Designing an antibody Fv against a Sphingomonadaceae copper(I)-binding protein

The binder covers a patch of strands and loops on a copper(I)-binding protein from Sphingomonadaceae. This surface mixes charge with small side chains: a lysine and an arginine offer positive charge, neighbouring aspartates offer negative charge, and alanine, valine and serine make up much of the rest. The binder is an antibody Fv, formed from the variable domains of a heavy chain (HC) and a light chain (LC). None of these designs has been made or tested, so all structures and binding effects are predictions.

Target sequence: MRVVPLVLMSVTLAACHTAPAEPQASDAWIRLPAVPGRPGAAYFTLTGGKSDDALVGVSTPAAARSELHESMKNDAGMMTMQALKSVRLAAGGTVKFAPGAKHVMLFDIGADVRPGANVPMTLTLASGAAVKTTAHVVAAGEDASE

Starting design: VH: EVQLVESGGGLVQPGKSLKLSCEASGFTFSSYYMHWVRQAPGRGLESVAYIEPDGSTTKYADAVKGRFTVSRDNAKNLLFLQMNILKSEDTAMYYCARDTKPSLYWGQGTMVTVSS VL: DIQMTQSPSSLPASLGDRVTINCQASQDTFFLLNWYQQKPGKAPKLLIYYTKQLADGVPSRFSGSGSGRDSSFTISSLESEDIGSYYCQQSYEDLYTFGPGTKLEIK

In silico complex, binder last:
Amino acid sequence: MRVVPLVLMSVTLAACHTAPAEPQASDAWIRLPAVPGRPGAAYFTLTGGKSDDALVGVSTPAAARSELHESMKNDAGMMTMQALKSVRLAAGGTVKFAPGAKHVMLFDIGADVRPGANVPMTLTLASGAAVKTTAHVVAAGEDASE
Amino acid sequence: EVQLVESGGGLVQPGKSLKLSCEASGFTFSSYYMHWVRQAPGRGLESVAYIEPDGSTTKYADAVKGRFTVSRDNAKNLLFLQMNILKSEDTAMYYCARDTKPSLYWGQGTMVTVSS
Amino acid sequence: DIQMTQSPSSLPASLGDRVTINCQASQDTFFLLNWYQQKPGKAPKLLIYYTKQLADGVPSRFSGSGSGRDSSFTISSLESEDIGSYYCQQSYEDLYTFGPGTKLEIK
């Protein structure tokens, strides 16, 4: 009678978490313009909830107006830029706003907004959801990840 | 109350010009994209032109490019449409519309009839 | 340009009916799709924005749904005041385009 050893293979569950119940924002920051009166930039990571949606606006009391934009390099290495009216947000998906990619242009940033401040920021979705977060303000030429 | 009141429509001969006006009230006019949209009698809605809040950028439907000019006077809360070289196919009700992002808020329109 | 179609073009219905109007865009509208009602001799009136959001003062019997290229507009229980023409409209591109319209009539 030969006993065959049973090898138990541990199955590690990949981090396949279900989508959050609601959309979430993280790692939000604002880079001030180098020249007063020029636009600043806002960045963040936006994670979808249980349903497909779209980002349609961003607001903050730190600026009078904002616009969604995307920058990219073409095959010649030149930056191209276009305004975005909407950015798709898949259920459980992630959209990152980062330098050199998608960004929020912030117009007429208040003179009292200084590096080191934390300001509220609201992301408005097509579904009507409002995702509230806090953005850390950094000086021109800096990156909040550092 | 938000109001948009168009004026300047009427009967004109082909090849002539007409200038439409829209007076805005009840909102901060200088903050909004503005549009002209037309509707020929018994027909659907057709975008004609739009203009950015500061007037810096305009766009036109192909059918009117080179003939129509949209402009605004933010100090007076006025939107304009200069229509040159009018054609019979330009006959329509012309609506002034505020873009609230996400959508249009419409005036009552002014009728333009191009007929010999 | 984003081309818009609507079906049906004419819709006879009875009071109390559930009515559905369909709209298709030639490309994804990214939820930037609106519905307007136009009564004879009147300017269009906004009913639905962002595909499914009810505009202020619009009765809850009106609703919208859809994603991508396809959307629909529904009246849950038709009332006599709902007679008129209905237009879908994309606002993704700078120059907006409209569906050809659906004429809703009481039969």
């Amino acid at each position: 009678m030969r006993v065959v050893p049973l090898v138990l293979m541990s199955v590690t569950l990949a981090a396949c978490h279900t989508a959050p119940a609601e959309p979430q924002a993280s790692d939000a920051w604002i880079r001030l313009p180098a020249v007063p009166g020029r636009p600043g930039a806002a960045y963040f990571t936006l994670t979808g909830g249980k349903s497909d949606d779209a980002l349609v606006g961003v607001s903050t009391p730190a600026a009078a107006r904002s616009e969604l934009h995307e920058s990219m390099k073409n095959d010649a290495g030149m930056m191209t830029m276009q305004a975005l009216k909407s950015v798709r947000l898949a259920a459980g998906g992630t959209v990152k706003f980062a330098p050199g990619a998608k960004h929020v242009m912030l117009f007429d940033i208040g003179a009292d907004v200084r590096p080191g401040a934390n300001v509220p920021m609201t992301l408005t979705l097509a579904s009507g959801a409002a995702v509230k977060t806090t953005a850390h303000v950094v000086a021109a030429g800096e990156d909040a990840s550092e | 109350e938000v109001q948009l009141v168009e004026s300047g429509g009427g009967l004109v001969q082909p090849g002539k010009s007409l200038k439409l006006s829209c007076e805005a009230s009840g909102f901060t006019f200088s903050s909004y994209y503005m549009h002209w949209v037309r509707q020929a009698p018994g027909r659907g809605l057709e975008s004609v032109a739009y203009i950015e809040p500061d007037g810096s950028t305009t766009k036109y439907a192909d059918a009117v490019k080179g003939r129509f000019t949209v402009s605004r006077d933010n100090a007076k809360n006025l939107l304009f449409l200069q229509m040159n070289i009018l054609k019979s196919e330009d006959t329509a009700m012309y609506y002034c519309a505020r873009d609230t992002k996400p959508s249009l808020y419409w005036g009552q329109g002014t009728m333009v009839t191009v007929s010999s | 340009d984003i081309q818009m179609t609507q079906s049906p073009s004419s819709l006879p219905a009875s009071l109390g009916d559930r009515v559905t109007i369909n709209c298709q865009a030639s490309q994804d509208t990214f939820f930037l799709l609106n519905w307007y009602q136009q009564k004879p001799g009147k300017a269009p009136k906004l009913l639905i924005y962002y595909t499914k959001q009810l505009a202020d003062g619009v009765p809850s019997r009106f609703s919208g749904s859809g994603s991508g290229r396809d959307s629909s507009f529904t009246i849950s229980s038709l009332e006599s005041e709902d007679i008129g023409s209905y237009y879908c409209q994309q606002s993704y591109e700078d120059l907006y385009t409209f569906g050809p319209g659906t004429k809703l009539e009481i039969k």

Residues are numbered sequentially along each chain, not by an antibody scheme. Binder residues are marked HC or LC, and unmarked residues belong to the target.

The starting interface is built on the light chain. In CDR-L1, LC Asp28 forms a salt bridge with Arg88, while LC Phe30 lies against that arginine and makes a backbone hydrogen bond to Ser86. LC Phe31 covers Asp52, Asp53, Ala54 and Ala126, and LC Leu32 rests on Lys85 and Ser86. In CDR-L2, LC Tyr50 meets Val56 and Ala126, and LC Gln53 hydrogen-bonds to the Ser127 backbone. CDR-L3 holds Lys85 through a salt bridge from LC Asp94 and backbone hydrogen bonds from LC Ser91 and LC Glu93.

Step 1 combines valine in place of LC Phe31, phenylalanine in place of LC Leu32, phenylalanine in place of LC Tyr50 and isoleucine in place of LC Tyr96. The variant ranks worse than the start, which remains the working design. The first three positions all sit against the target, whereas LC Tyr96 only grazes Lys85. The variant cannot be placed reliably on the target, so its new contacts are unknown, and no single mutation can be blamed.

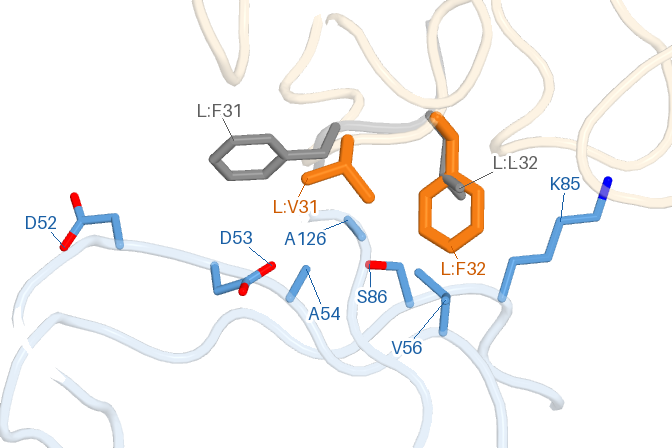
Valine in place of LC Phe31 and phenylalanine in place of LC Leu32 are laid onto the earlier pose, with old side chains gray, new ones orange, and target residues including Asp53, Ala54, Lys85 and Ser86 blue. Here and below, any dashes link polar atoms that lie close in one sampled model; only those that persist from model to model count as bonds in the text.

Step 2 puts tryptophan in place of LC Phe31, and predicted affinity falls. The phenyl ring fits against Asp52, Asp53, Ala54 and Ala126, but the tryptophan variant has no dependable pose. The larger double ring may be too bulky for this spot, and the mutation is dropped.

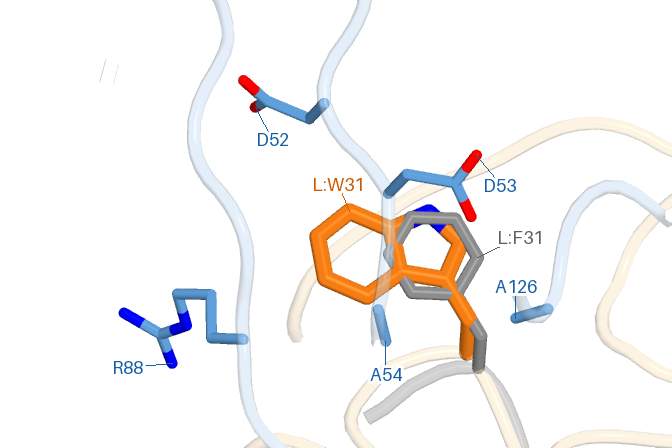
Tryptophan in place of LC Phe31 is shown with Asp52, Asp53, Ala54, Arg88 and Ala126.

In step 3, phenylalanine in place of LC Leu32, now on its own, is predicted to weaken binding. Leucine sits against Lys85 and Ser86, and with phenylalanine the binding geometry becomes uncertain. A broad, rigid ring probably fits this space less well than a branched aliphatic side chain. The leucine stays.

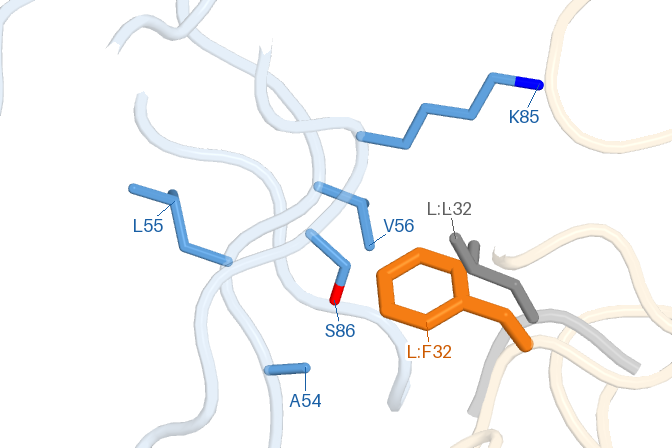
Phenylalanine in place of LC Leu32 is laid onto the earlier pose beside Ala54, Leu55, Val56, Lys85 and Ser86.

Step 4, serine in place of LC Asp28, ranks better and becomes the working design. The salt bridge with Arg88 gives way to a hydrogen bond from serine to Asp52, and the binder shifts on the target. HC Asp99 gains a salt bridge with Lys85, and LC Phe30 now reaches Asp52 and Asp53. In exchange, LC Phe30 loses its backbone hydrogen bond to Ser86, LC Leu32 leaves Lys85, and LC Gln53 no longer presses against Ser127. A neutral serine may approach the target's aspartates more easily, though the benefit could come from the rearrangement as a whole.

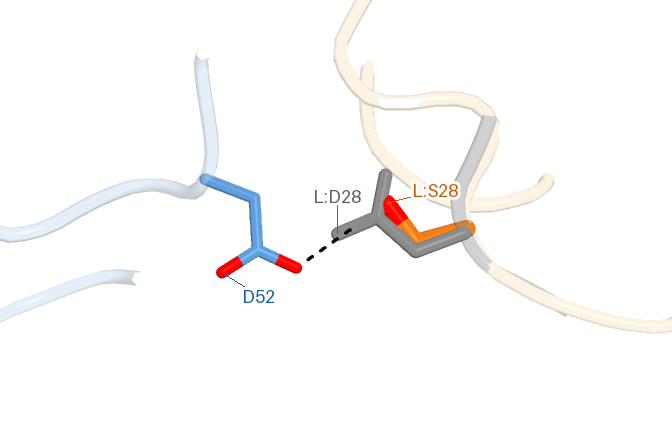
Serine in place of LC Asp28 appears beside Asp52, with the old binder laid onto the new pose.

Step 5 introduces isoleucine in place of HC Asp99. Predicted affinity falls sharply, and the aspartate is kept. This CDR-H3 residue lies against Lys85 and pairs with its charge, while the isoleucine variant finds no convincing placement. A hydrocarbon side chain cannot form that salt bridge, which likely accounts for the loss.

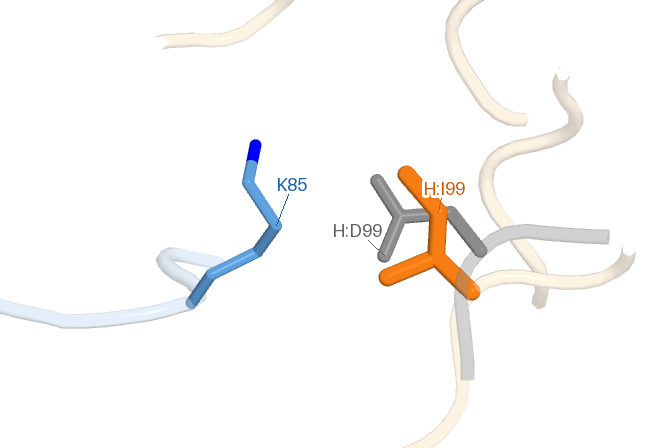
Isoleucine in place of HC Asp99 is shown with Lys85.

With valine in place of LC Leu32, step 6 ranks far worse and is discarded. In the shifted pose, leucine nestles against Ala54 and Ser86, and no reliable contacts can be assigned to its replacement. Valine is shorter and branches closer to the backbone, so it may fail to reach. Together with the phenylalanine result, this suggests that shape matters here beyond simple hydrophobicity.

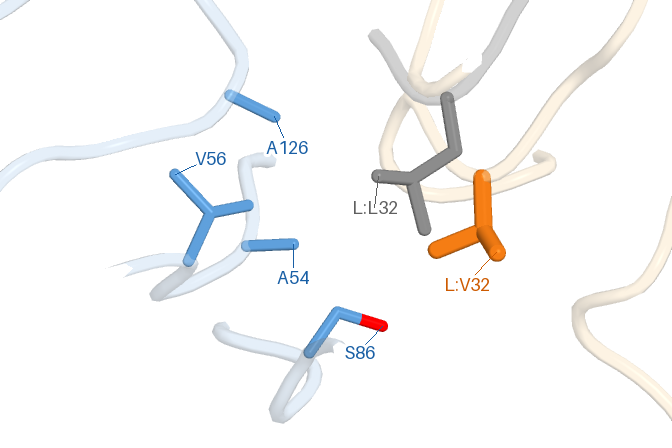
Valine in place of LC Leu32 is drawn with Ala54, Val56, Ser86 and Ala126.

Step 7 puts leucine in place of LC Phe31, which is predicted to strengthen binding and is carried forward. Phenylalanine in the current pose touches Asp52, Asp53, Ala126 and Ser127, and leucine keeps all but Asp52. LC Lys52 also loses a hydrogen bond to the Ser127 backbone. These losses do not explain the gain, although a smaller side chain may sit more comfortably here, consistent with the tryptophan result.

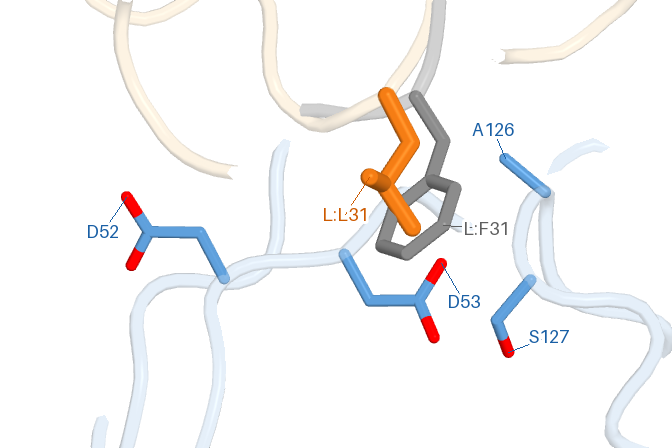
Leucine in place of LC Phe31 is shown among Asp52, Asp53, Ala126 and Ser127.

In step 8, glutamine in place of LC Tyr50 is predicted to diminish binding greatly, so tyrosine stays. Its ring covers the nonpolar side chains of Val56 and Ala126, whereas the glutamine variant has no trustworthy pose. A flexible, polar amide is probably a poor substitute for that flat surface.

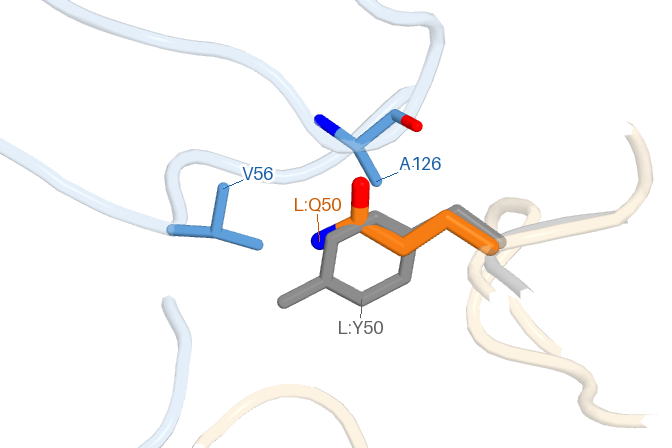
Glutamine in place of LC Tyr50 appears with Val56 and Ala126.

Step 9, aspartate in place of HC Glu52, is predicted to be harmless but no help, and the working design is unchanged. The glutamate, in CDR-H2, only brushes Gln82, and the shorter aspartate makes no lasting contact, so little seems to be at stake. Elsewhere, HC Lys101 gains hydrogen bonds to the backbones of Val56 and Lys85, with no net benefit in the ranking.

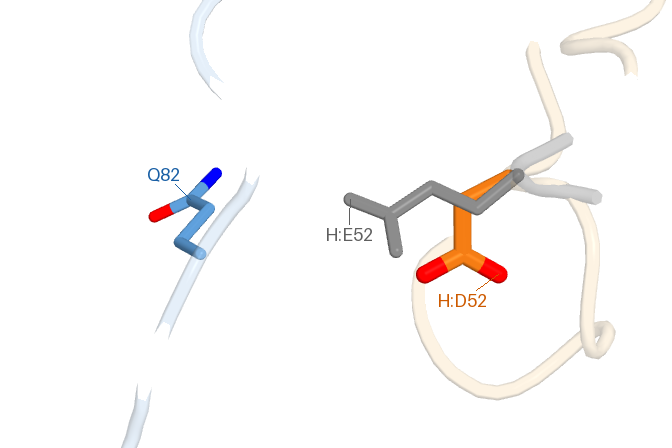
Aspartate in place of HC Glu52 is shown with Gln82.

Step 10 repeats valine in place of LC Leu32, this time next to LC Leu31. Again it ranks far worse and is dropped. Leucine's fit against Ala54 and Ser86 gives way to an uncertain pose, so the smaller neighbour does not appear to make valine acceptable.

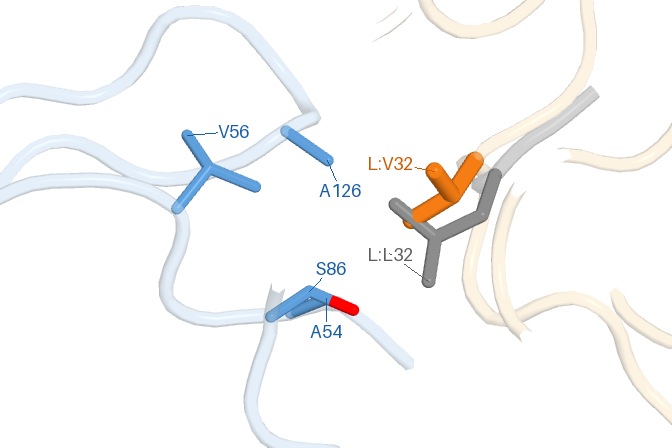
Valine in place of LC Leu32 appears alongside Ala54, Val56, Ser86 and Ala126.

Step 11 brings glutamate in place of LC Ser91, and predicted affinity rises. By this stage the serine has no stable contact with the target. Glutamate lies along Lys85, forms a salt bridge with it and makes a backbone hydrogen bond to Arg88. These gains plausibly outweigh the losses: LC Leu31 leaves Ala126, LC Tyr92 leaves Arg88, and LC Tyr96 gives up a hydrogen bond to Lys85. The mutation joins the working design.

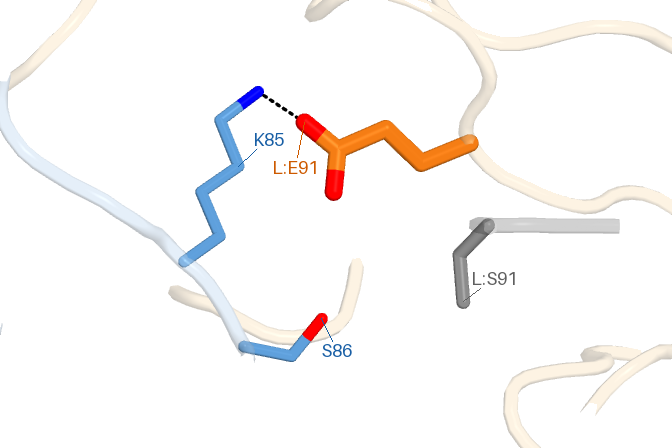
Glutamate in place of LC Ser91 is drawn with Lys85 and Ser86.

In step 12, glycine in place of LC Phe30 is predicted to be very harmful and is not kept. The ring spans Asp52, Asp53, Arg88, Leu89 and Ala90, bridging separate stretches of the target chain. Without it, the binder cannot be positioned with confidence. Glycine removes the whole side chain and may also loosen CDR-L1.

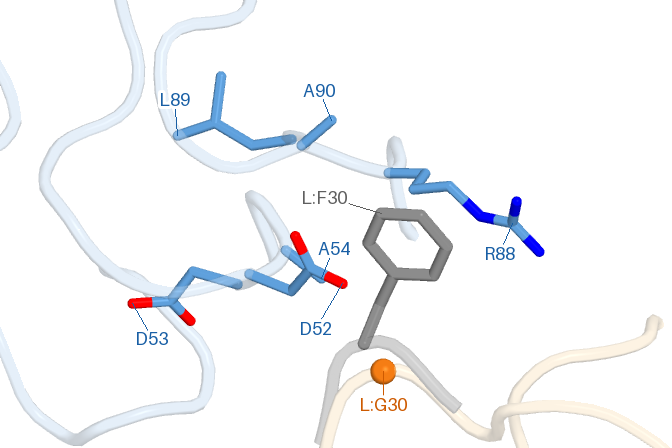
Glycine in place of LC Phe30 is shown with Asp52, Asp53, Ala54, Arg88, Leu89 and Ala90.

Step 13 combines phenylalanine in place of HC Tyr33, aspartate in place of LC Ser28, aspartate in place of LC Tyr92 and tryptophan in place of LC Tyr96. Together they are predicted to boost binding, and all enter the working design. HC Phe33 keeps the tyrosine's contact with Ala83 and adds Lys85. LC Asp92 forms a salt bridge with Arg88, where tyrosine has no persistent contact. LC Trp96, like its predecessor, only skims Lys85. The restored LC Asp28 trades serine's hydrogen bond for a like charge near Asp52, presumably a cost.

Around these mutations, HC Glu52 settles against Ala83 and hydrogen-bonds to its backbone, and LC Gln53 moves its hydrogen bond from the backbone of Ser127 to that of Ala126. LC Glu91 loses its salt bridge with Lys85 and its hydrogen bond to Arg88. With so much changing at once, the gain cannot be assigned to any one mutation.

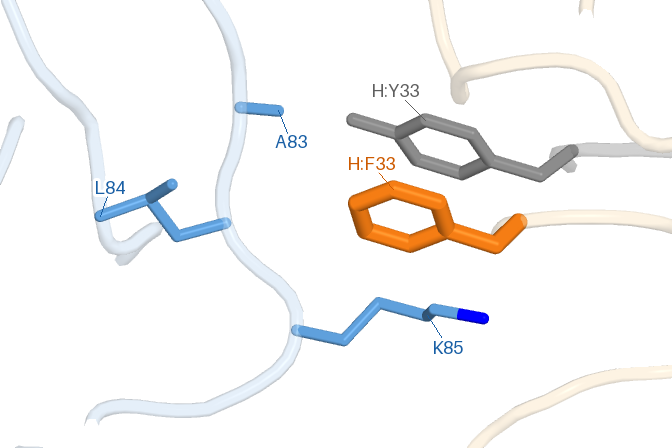
Phenylalanine in place of HC Tyr33 appears with Ala83, Leu84 and Lys85.

Step 14 puts phenylalanine in place of LC Asp92, and predicted affinity holds about level, so aspartate stays. The salt bridge disappears, but phenylalanine leans on Arg88 and makes a backbone hydrogen bond to it, while LC Lys52 gains contact with Ser127. Arginine can partner either a carboxylate or an aromatic ring, and here the two seem roughly interchangeable.

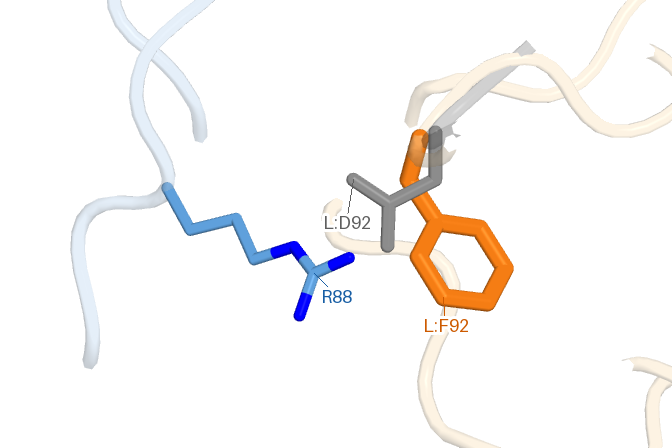
Phenylalanine in place of LC Asp92 is shown with Arg88.

Step 15, isoleucine in place of LC Phe30, ranks far worse and is set aside. Isoleucine still meets Arg88 but loses Asp52, Asp53, Leu89 and Ala90, and the adjacent LC Leu31 exchanges Asp53 for Ala126. The position appears to need the breadth of the ring, which a compact hydrophobic side chain cannot supply.

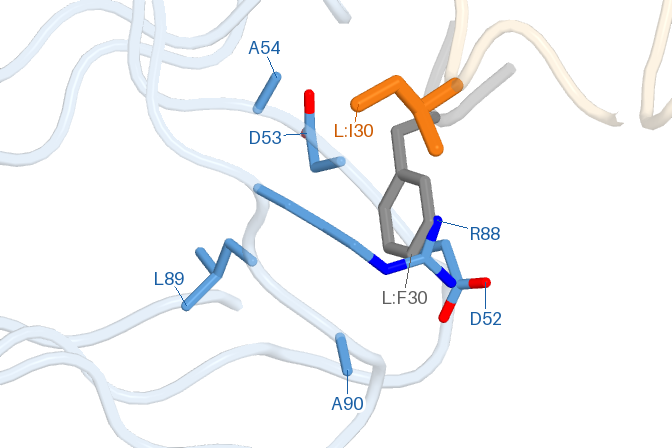
Isoleucine in place of LC Phe30 is drawn with Asp52, Asp53, Ala54, Arg88, Leu89 and Ala90.

Step 16 combines tyrosine in place of HC Phe33, phenylalanine in place of LC Leu31, arginine in place of LC Gln53 and tyrosine in place of LC Asp92. Predicted affinity falls steeply, and none is kept. In the working design, HC Phe33 touches Ala83 and Lys85, LC Leu31 touches Asp53 and Ser127, LC Gln53 bonds to the Ala126 backbone, and LC Asp92 pairs with Arg88. The variant's pose is too uncertain to show what survives. Step 7 suggests that restoring LC Phe31 could contribute, but the cause is not isolated.

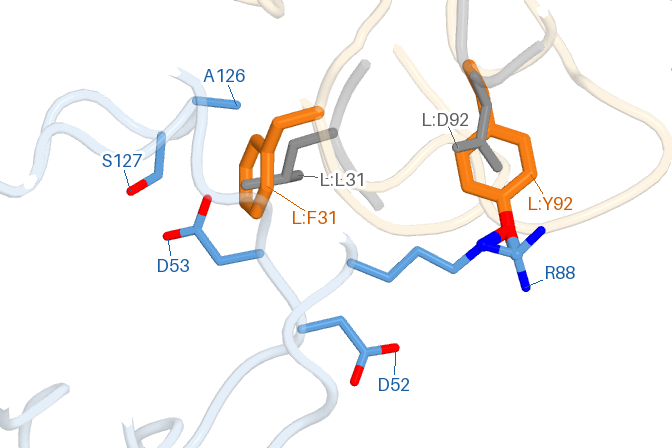
Phenylalanine in place of LC Leu31 and tyrosine in place of LC Asp92 are shown with Asp52, Asp53, Arg88, Ala126 and Ser127.

The best design overall comes from step 13. It ranks far better than the start, and its interface is predicted with confidence. It differs from the start by HC Phe33, LC Leu31, LC Glu91, LC Asp92 and LC Trp96.

Final design: VH: EVQLVESGGGLVQPGKSLKLSCEASGFTFSSYFMHWVRQAPGRGLESVAYIEPDGSTTKYADAVKGRFTVSRDNAKNLLFLQMNILKSEDTAMYYCARDTKPSLYWGQGTMVTVSS VL: DIQMTQSPSSLPASLGDRVTINCQASQDTFLLLNWYQQKPGKAPKLLIYYTKQLADGVPSRFSGSGSGRDSSFTISSLESEDIGSYYCQQEDEDLWTFGPGTKLEIK

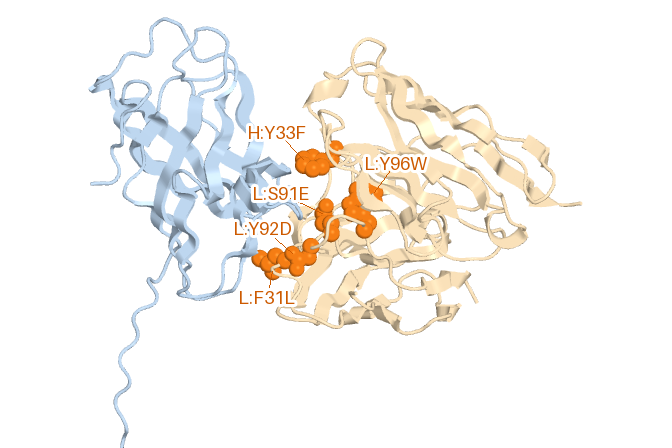
The whole final complex shows the target in pale blue and the binder in pale orange, with side chains that differ from the start as orange spheres.

Against this target, the predictions favor closely fitted light-chain side chains: a broad aromatic ring at LC 30 reaching from Asp52 and Asp53 to Arg88, Leu89 and Ala90, leucine at LC 31 against Asp53 and Ser127, leucine at LC 32 against Ala54 and Ser86, and tyrosine at LC 50 over Val56 and Ala126. They also favor an acidic partner for Lys85 at HC 99. In the final model, HC Phe33 and HC Tyr50 lie against that lysine too, with hydrogen bonds from HC Ser31 to Arg65, HC Glu52 to Ala83, LC Gln53 to Ala126 and the LC Asp94 backbone to Lys85. LC 92 is more tolerant, with aspartate and phenylalanine serving Arg88 about equally.

The predictions argue against bulky aromatics at LC 31, against valine or phenylalanine at LC 32, against giving up the ring at LC 30 or LC 50, and against trading the charge at HC 99 for a hydrophobic side chain.